# Nanobody substitutions against a DUF2288 protein

The target is a DUF2288 domain-containing protein from a Porticoccaceae bacterium: MDDLRDHLNLETGKISWRELQKHYAAGNVMAVCKGADLIEIAIAFHEDKRSRVESWLSDKTLFEIDDQLALKLHETDAEHWAVVIPPFVLVQET

Starting nanobody, numbered sequentially rather than by an antibody scheme: QVQLQESGGGLVQAGGSLRLSCAASGSVSNIKYMGWYRQAPGKQREFVAISRRTMILYAGSVKGRFTISRDNAKNTVYLQMNSLEPEDTAVYYCNVYVANEQYWGQGTQVTVSA

Predicted starting complex, target first:
């Protein structure tokens, strides 16, 4: 879906951890490891591609940010690429 | 407007089971997703399970033990919680997305004793 990829790419923005904190506190942040294609994963969420999303969770390409990592990201005010697929905010460190 | 009512919480011994329910009422045409979050004392709220139209996701900490399901005729979502552990102790919140708005229940307490 070429138009969806372009659309999500345009909706992807840079956000600091300071701005992400409210979304993390709400339980809505999902992280994508460096080197993975954030937009490909966002497309799979948008299209409800369960098996693809589960595969990325299983191999930790996609992961939940635990309290220990959140503390480190807070201390550095780490910058992320972010795209919203409700209820989730998908993020990847720049 | 949408109103949510959770029920089914309580006290249970470790290894036990509980089933939570959340009924949505009001302007509930075309619910996009229903789900469950929880918040333990001193912790941030965390995602537990979500049921979108064709995708169901679970938090890693509950996968294999918890099952989300829906009764669309009643606009009700359920969370079957098996093999409960003390770490599952939390207030559980129902979450519903309809008409581009999120709605939250008042929460139901689940306490798992050792």
């Amino acid at each position: 879906m070429d138009d969806l990829r372009d659309h999500l790419n345009l909706e992807t923005g840079k956000i600091s951890w300071r701005e992400l904190q409210k979304h993390y506190a709400a339980g809505n942040v999902m992280a994508v490891c460096k080197g993975a294609d954030l937009i490909e994963i966002a497309i799979a969420f948008h299209e409800d591609k369960r098996s693809r999303v589960e595969s990325w969770l299983s191999d930790k390409t996609l992961f939940e940010i635990d309290d220990q990592l959140a503390l480190k990201l807070h201390e550095t005010d780490a910058e992320h690429w972010a795209v919203v697929i409700p209820p989730f905010v998908l993020v990847q460190e720049t | 407007q949408v109103q949510l009512q959770e029920s089914g919480g309580g006290l249970v011994q470790a290894g036990g089971s509980l089933r939570l329910s959340c009924a949505a009422s009001g302007s509930v045409s075309n619910i996009k997703y229903m789900g469950w979050y929880r918040q333990a004392p001193g912790k941030q709220r965390e995602f537990v399970a979500i049921s979108r139209r064709t995708m169901i996701l679970y938090a890693g900490s509950v996968k294999g033990r918890f099952t989300i399901s829906r009764d669309n005729a009643k606009n009700t979502v359920y969370l079957q919680m098996n093999s409960l552990e003390p770490e599952d102790t939390a207030v559980y919140y129902c979450n519903v997305y309809v008409a581009n708005e999120q709605y939250w229940g008042q929460g139901t307490q689940v306490t798992v004793s050792a």

All structures and binding outcomes here are computed predictions, not measurements.

## Arg52His, Leu57Phe, Ala59Val, Tyr97Glu

What do three CDR2 substitutions and one in CDR3 do together?

Prediction: The mutant is far inferior by the score. It has no reliable pose, so the cause is uncertain, but it puts at risk Arg52's salt bridge to target Asp48, Leu57's hydrophobic contacts and Tyr97's packing against target Pro86.

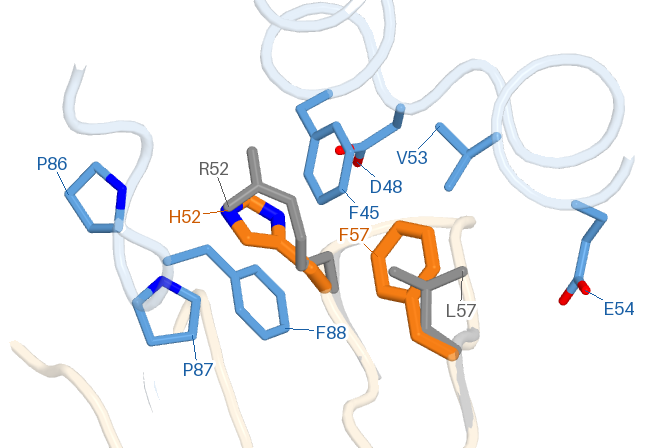
Arg52His and Leu57Phe overlaid on the parent pose near target Phe45, Asp48 and Phe88, with old side chains gray, new ones orange and target residues blue. Each close-up shows one of several predicted models, with close polar atoms joined by dashes; the description keeps to bonds found in a majority of the models.

## Thr54Asp

How does an acid fare beside target Asp48?

Prediction: Thr54Asp is expected to help, and it enters the parent sequence. Residue 54 keeps its backbone hydrogen bond to Asp48 and now packs against it, while framework Gln44 gains a hydrogen bond to target Ala25's backbone. These gains may outweigh the repulsion between like charges.

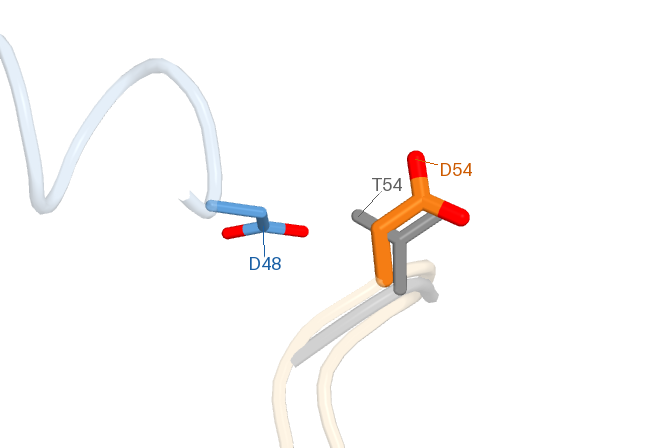
Thr54Asp beside target Asp48.

## Asp54Thr, Ala99Gly

What if threonine returns, along with a glycine in CDR3?

Prediction: Predicted affinity falls. The packing and hydrogen bond just gained disappear, as does Gln44's contact with target Tyr24. Neither residue at 99 steadily touches the target, making the reversal the likelier cause.

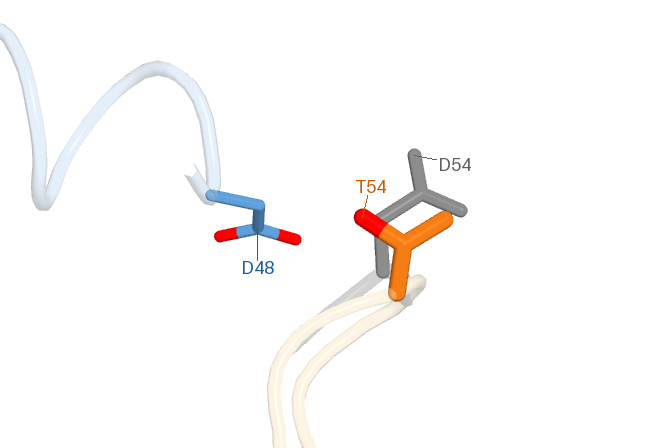
Asp54Thr beside target Asp48.

## Met55Leu

Does side-chain shape matter at CDR2 position 55?

Prediction: Met55Leu is expected to hurt. Leucine still meets target Asp48, Arg50 and Val53 but misses Phe45, and binder Asp54 loses its backbone hydrogen bond. Despite a new salt bridge from binder Arg53, the branched side chain may fit this version of the loop less well.

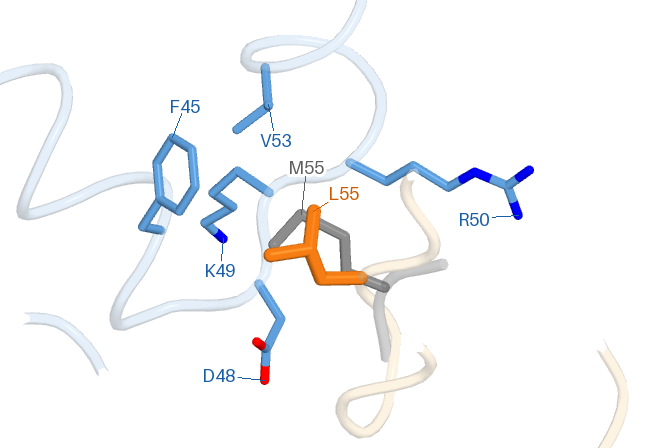
Met55Leu among target Phe45, Asp48, Arg50 and Val53.

## Tyr33Leu, Asp54Trp, Met55Pro, Leu57Gln

How does the design respond to changing CDR1 and CDR2 at once?

Prediction: Predicted affinity falls sharply, and no dependable pose emerges. In the parent, Tyr33 rests on target Pro86 and Pro87, while Met55 and Leu57 cover target Phe45 and Val53. Proline could distort the loop and glutamine is polar for that patch, but no single substitution can be blamed.

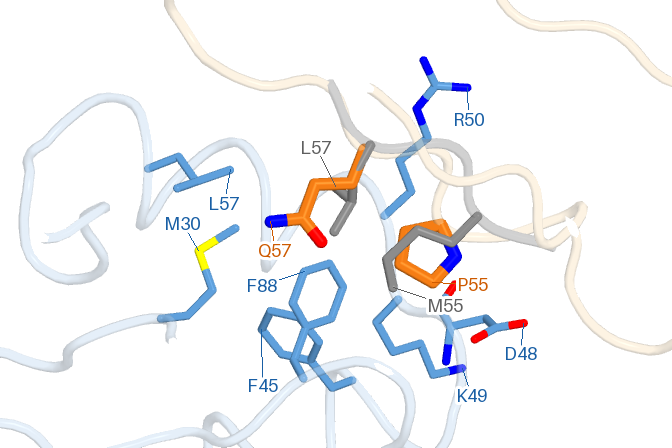
Met55Pro and Leu57Gln overlaid on the parent pose near target Phe45, Arg50 and Phe88.

## Arg52Leu

What follows when position 52 becomes hydrophobic?

Prediction: Arg52Leu is far inferior by the score, and the mutant cannot be placed with confidence. Arginine forms a salt bridge with target Asp48 and hydrogen bonds to the backbone of target Phe45 and Pro86. Leucine's side chain can do neither, which probably explains the loss.

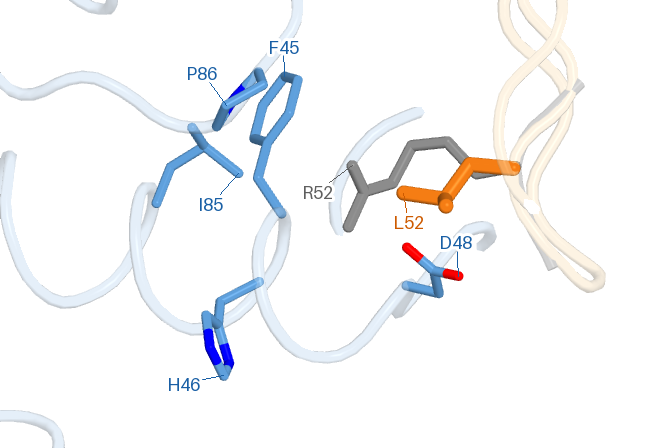
Arg52Leu overlaid on the parent pose near target Phe45, Asp48 and Pro86.

## Arg52Lys, Arg53Gly, Asp54His, Met55Leu

What comes of replacing four consecutive CDR2 residues?

Prediction: Predicted affinity rises, and all four join the parent sequence. Lys52 preserves the salt bridge to target Asp48 and bonds to the backbone of target Phe45 and His46. Gly53 and His54 only graze the target, and several contacts vanish, so the gain has no clear explanation. Met55Leu, unfavorable alone, is accepted among these new neighbors.

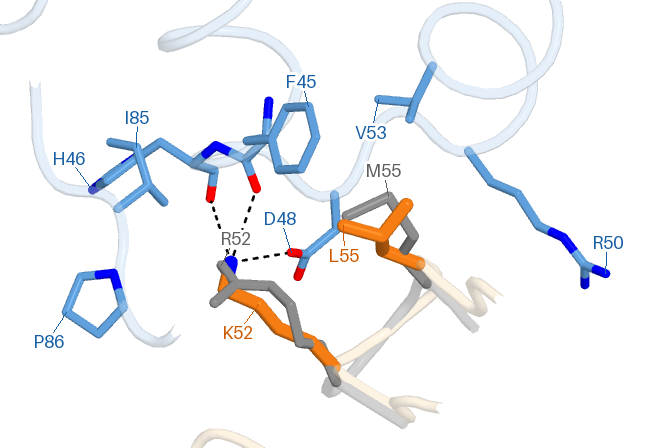
Met55Leu and Arg52Lys near target Phe45, His46, Asp48 and Val53.

## His54Ser, Gln102Ala

How do smaller side chains fare at these CDR2 and CDR3 positions?

Prediction: The mutant is superior by the score and becomes the parent sequence. Ser54 hydrogen-bonds to the backbone of target Asp48, a residue histidine only brushes. Position 102 has no stable contact before or after, so serine is the more plausible contributor, though it is not tested alone.

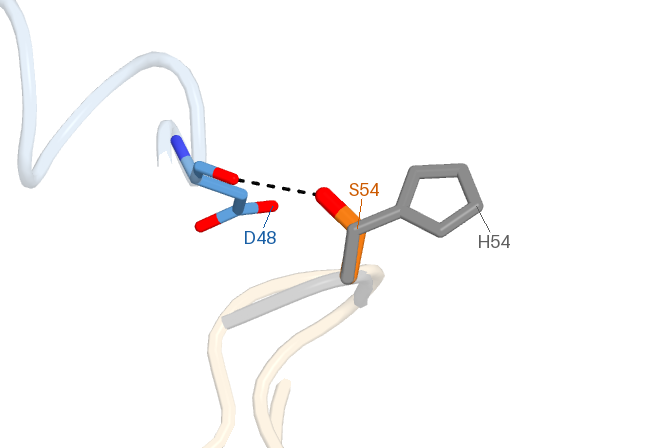
His54Ser beside target Asp48.

## Ile50Phe, Gly53Asn

What happens when two CDR2 residues grow?

Prediction: The pair is expected to hurt badly. Phe50 touches target Pro87 and Phe88, as isoleucine does, and Asn53 adds a hydrogen bond to target Asp48. However, Lys52 loses its bond to target Phe45's backbone, suggesting that the added bulk or the loss of flexible glycine shifts the loop.

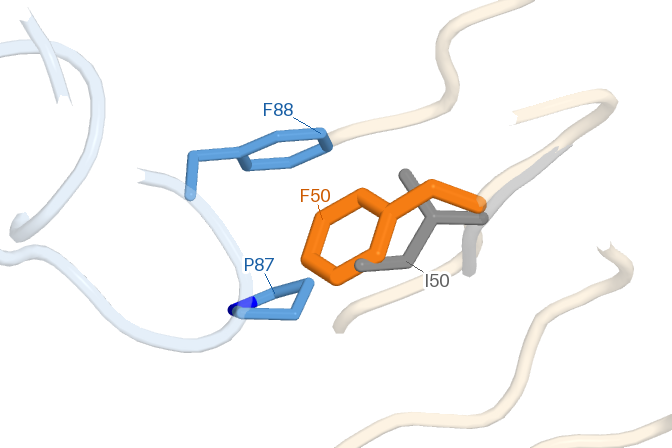
Ile50Phe against target Pro87 and Phe88.

## Ser54Asp, Leu55Phe

How does aspartate at 54 perform with an aromatic neighbor?

Prediction: Predicted affinity falls steeply. Serine's hydrogen bond to target Asp48 disappears. Phe55 additionally reaches target Lys49, but binder Lys52 and Leu57 both lose interactions with target Phe45, perhaps displaced by the ring.

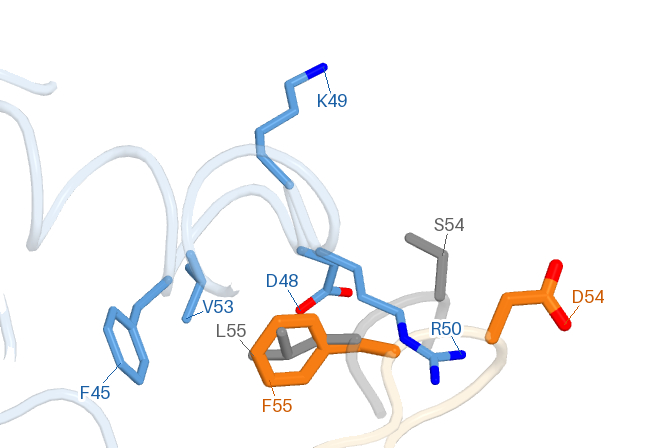
Leu55Phe and Ser54Asp near target Phe45, Asp48, Lys49 and Arg50.

## Lys32Tyr

What does another tyrosine do in CDR1?

Prediction: Lys32Tyr leaves predicted affinity about the same, so the parent sequence stands. Lysine makes no lasting contact, whereas tyrosine lies against target Pro86. Framework Phe47 also gains contacts with target Met30 and Glu64, yet these additions bring no clear benefit.

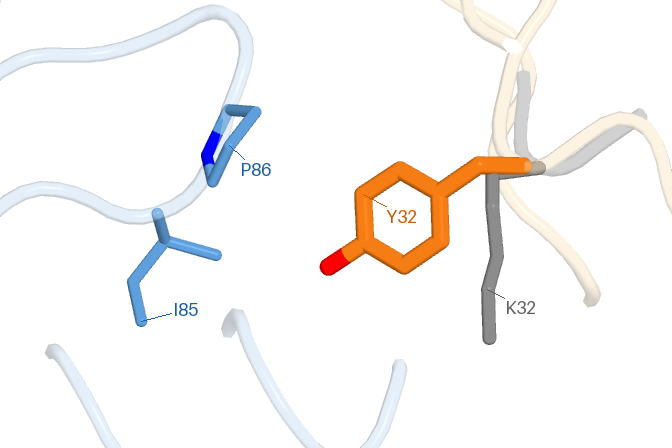
Lys32Tyr beside target Ile85 and Pro86.

## Val28Thr

Does swapping a methyl for a hydroxyl matter here in CDR1?

Prediction: Val28Thr is essentially neutral by the score and is not kept. The two residues are similar in shape, and neither engages the target consistently.

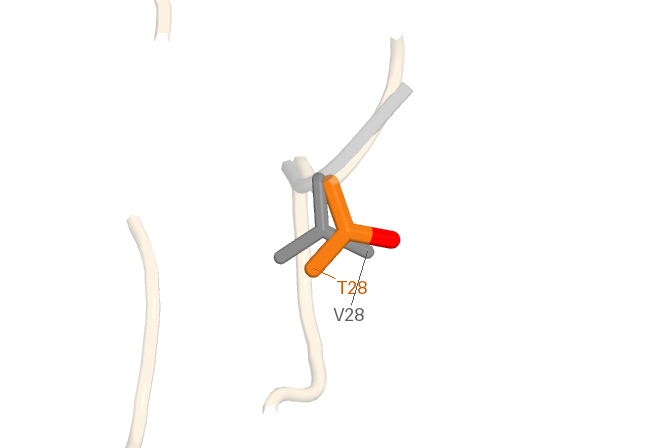
Val28Thr, with no target residue close enough to draw.

## Ile56Ala, Leu57Phe

What if one CDR2 residue shrinks while the next grows?

Prediction: By the score this mutant is far inferior, and its pose is unresolved. Alanine would shorten the side chain resting on target Arg50, while phenylalanine may crowd leucine's site against target Phe45, Val53 and Phe88. Either could be responsible.

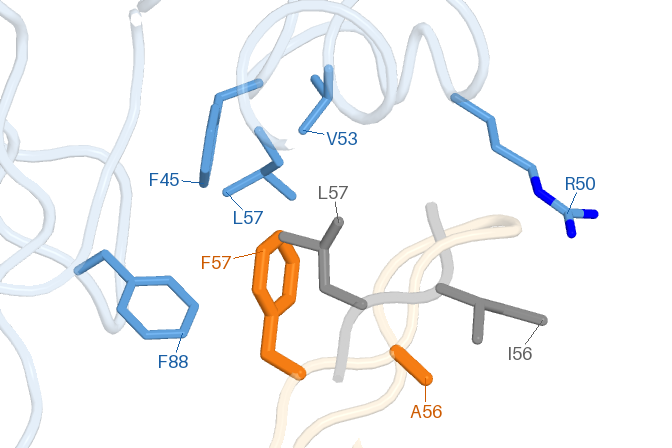
Leu57Phe and Ile56Ala near target Phe45, Arg50, Val53 and Phe88.

## Lys32Tyr, Leu57Val

How does Tyr32 combine with a shorter residue at 57?

Prediction: The combination is expected to help, and both substitutions enter the parent sequence. Val57 keeps target Phe88 but gives up Phe45 and Val53, while the contacts seen with Lys32Tyr alone return. Since that substitution is neutral on the same parent, valine appears to make the difference, possibly together with tyrosine. Its reduced contacts do not explain why.

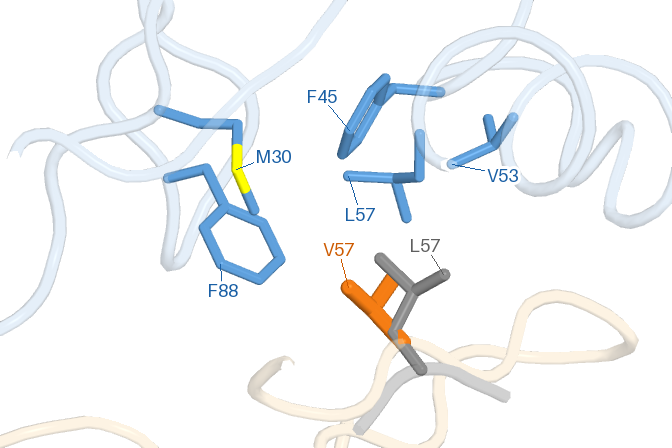
Leu57Val near target Phe45, Val53 and Phe88.

## Ile50Met, Lys52Arg

What do longer side chains do at 50 and 52?

Prediction: A large fall in predicted affinity results. Arg52 keeps the salt bridge and adds a bond to target Pro86's backbone, but Met50 loses target Pro87, and binder Tyr32 and Tyr33 both lose Pro86. Poorer packing around these prolines may be the cost.

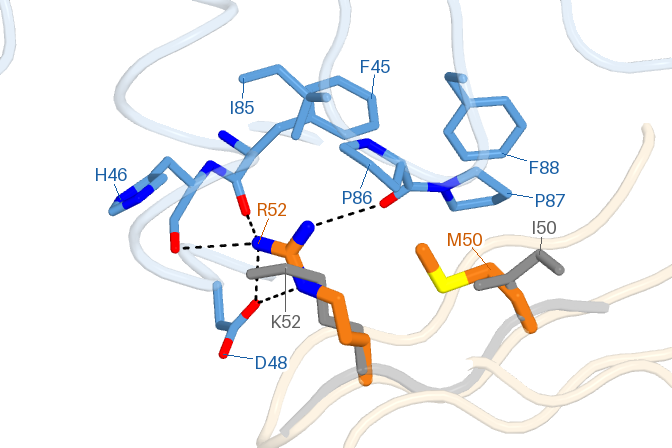
Lys52Arg and Ile50Met near target Asp48, Pro86, Pro87 and Phe88.

## Lys52Arg, Ser54Thr, Leu55Met, Val57Leu

What happens when four CDR2 positions revert to their starting residues?

Prediction: The reversion is expected to hurt greatly. Arg52 bonds to the backbone of target Pro86 instead of His46, Thr54 bonds to target Asp48 through its own backbone, and Met55 misses target Arg50. Leu57 regains target Phe45 and Val53. These modest exchanges do not readily explain so large a drop.

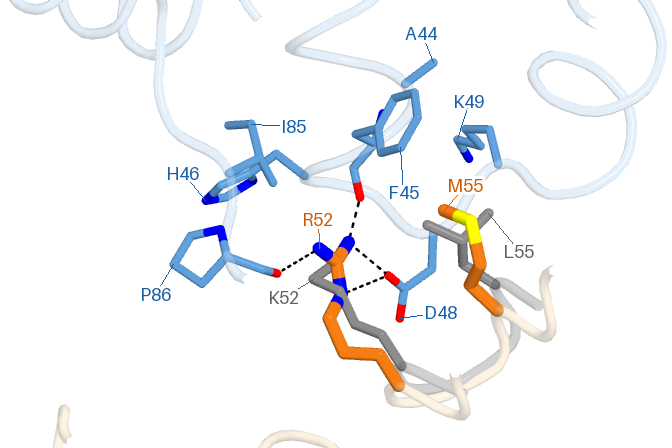
Leu55Met and Lys52Arg near target Phe45, His46, Asp48 and Pro86.

## Ile50Phe

How does phenylalanine at 50 fare alone?

Prediction: Ile50Phe is inferior by the score and is not kept. The ring retains target Pro87 and Phe88, but binder Val57 loses Phe88 and binder Phe47 loses target Glu64. The extra bulk may push these neighbors away.

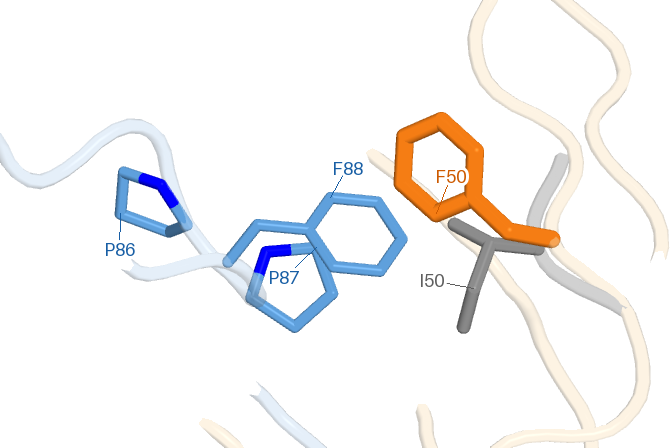
Ile50Phe against target Pro86, Pro87 and Phe88.

## What this target wants from a binder

The best design, far superior to the start by the score, carries Lys32Tyr, Arg52Lys, Arg53Gly, Thr54Ser, Met55Leu, Leu57Val and Gln102Ala: QVQLQESGGGLVQAGGSLRLSCAASGSVSNIYYMGWYRQAPGKQREFVAISKGSLIVYAGSVKGRFTISRDNAKNTVYLQMNSLEPEDTAVYYCNVYVANEAYWGQGTQVTVSA

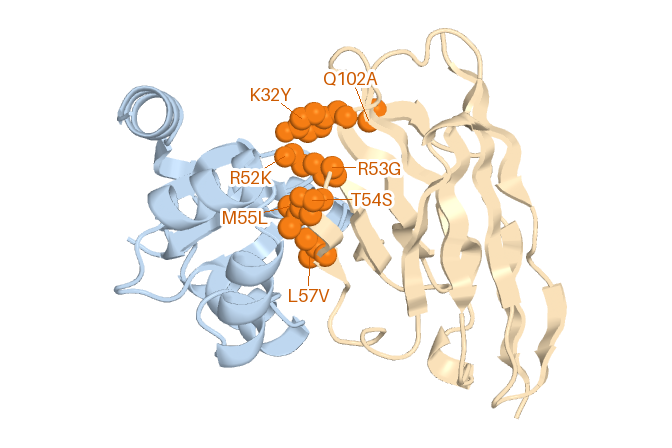
The final complex, with the target pale blue, the binder pale orange and side chains that differ from the start as orange spheres.

In this confidently modelled interface, the predictions favor a positive hydrogen-bond donor at binder position 52, facing target Asp48 and the nearby backbone. The best combination pairs lysine there with Gly53 and a small polar Ser54.

They also favor aliphatic side chains in CDR2: Ile50 on target Pro87 and Phe88, Leu55 on target Phe45 and Val53, Ile56 along target Arg50, and Val57 on target Phe88. Binder Tyr33 and Tyr97 pack around target Pro86, joined by Tyr32. Framework Tyr37, Gln44 and Arg45 meet target Tyr24 through Asn28, and framework Phe47 and Gly60 reach target Glu64, although no mutant tests these framework positions.

The predictions argue against leucine at 52 and phenylalanine at 50. Less certainly, because they appear only in combinations, they disfavor methionine at 50, phenylalanine or proline at 55, and phenylalanine or glutamine at 57. Added contacts alone do not ensure higher predicted affinity, so each substitution is best judged together with its neighbors.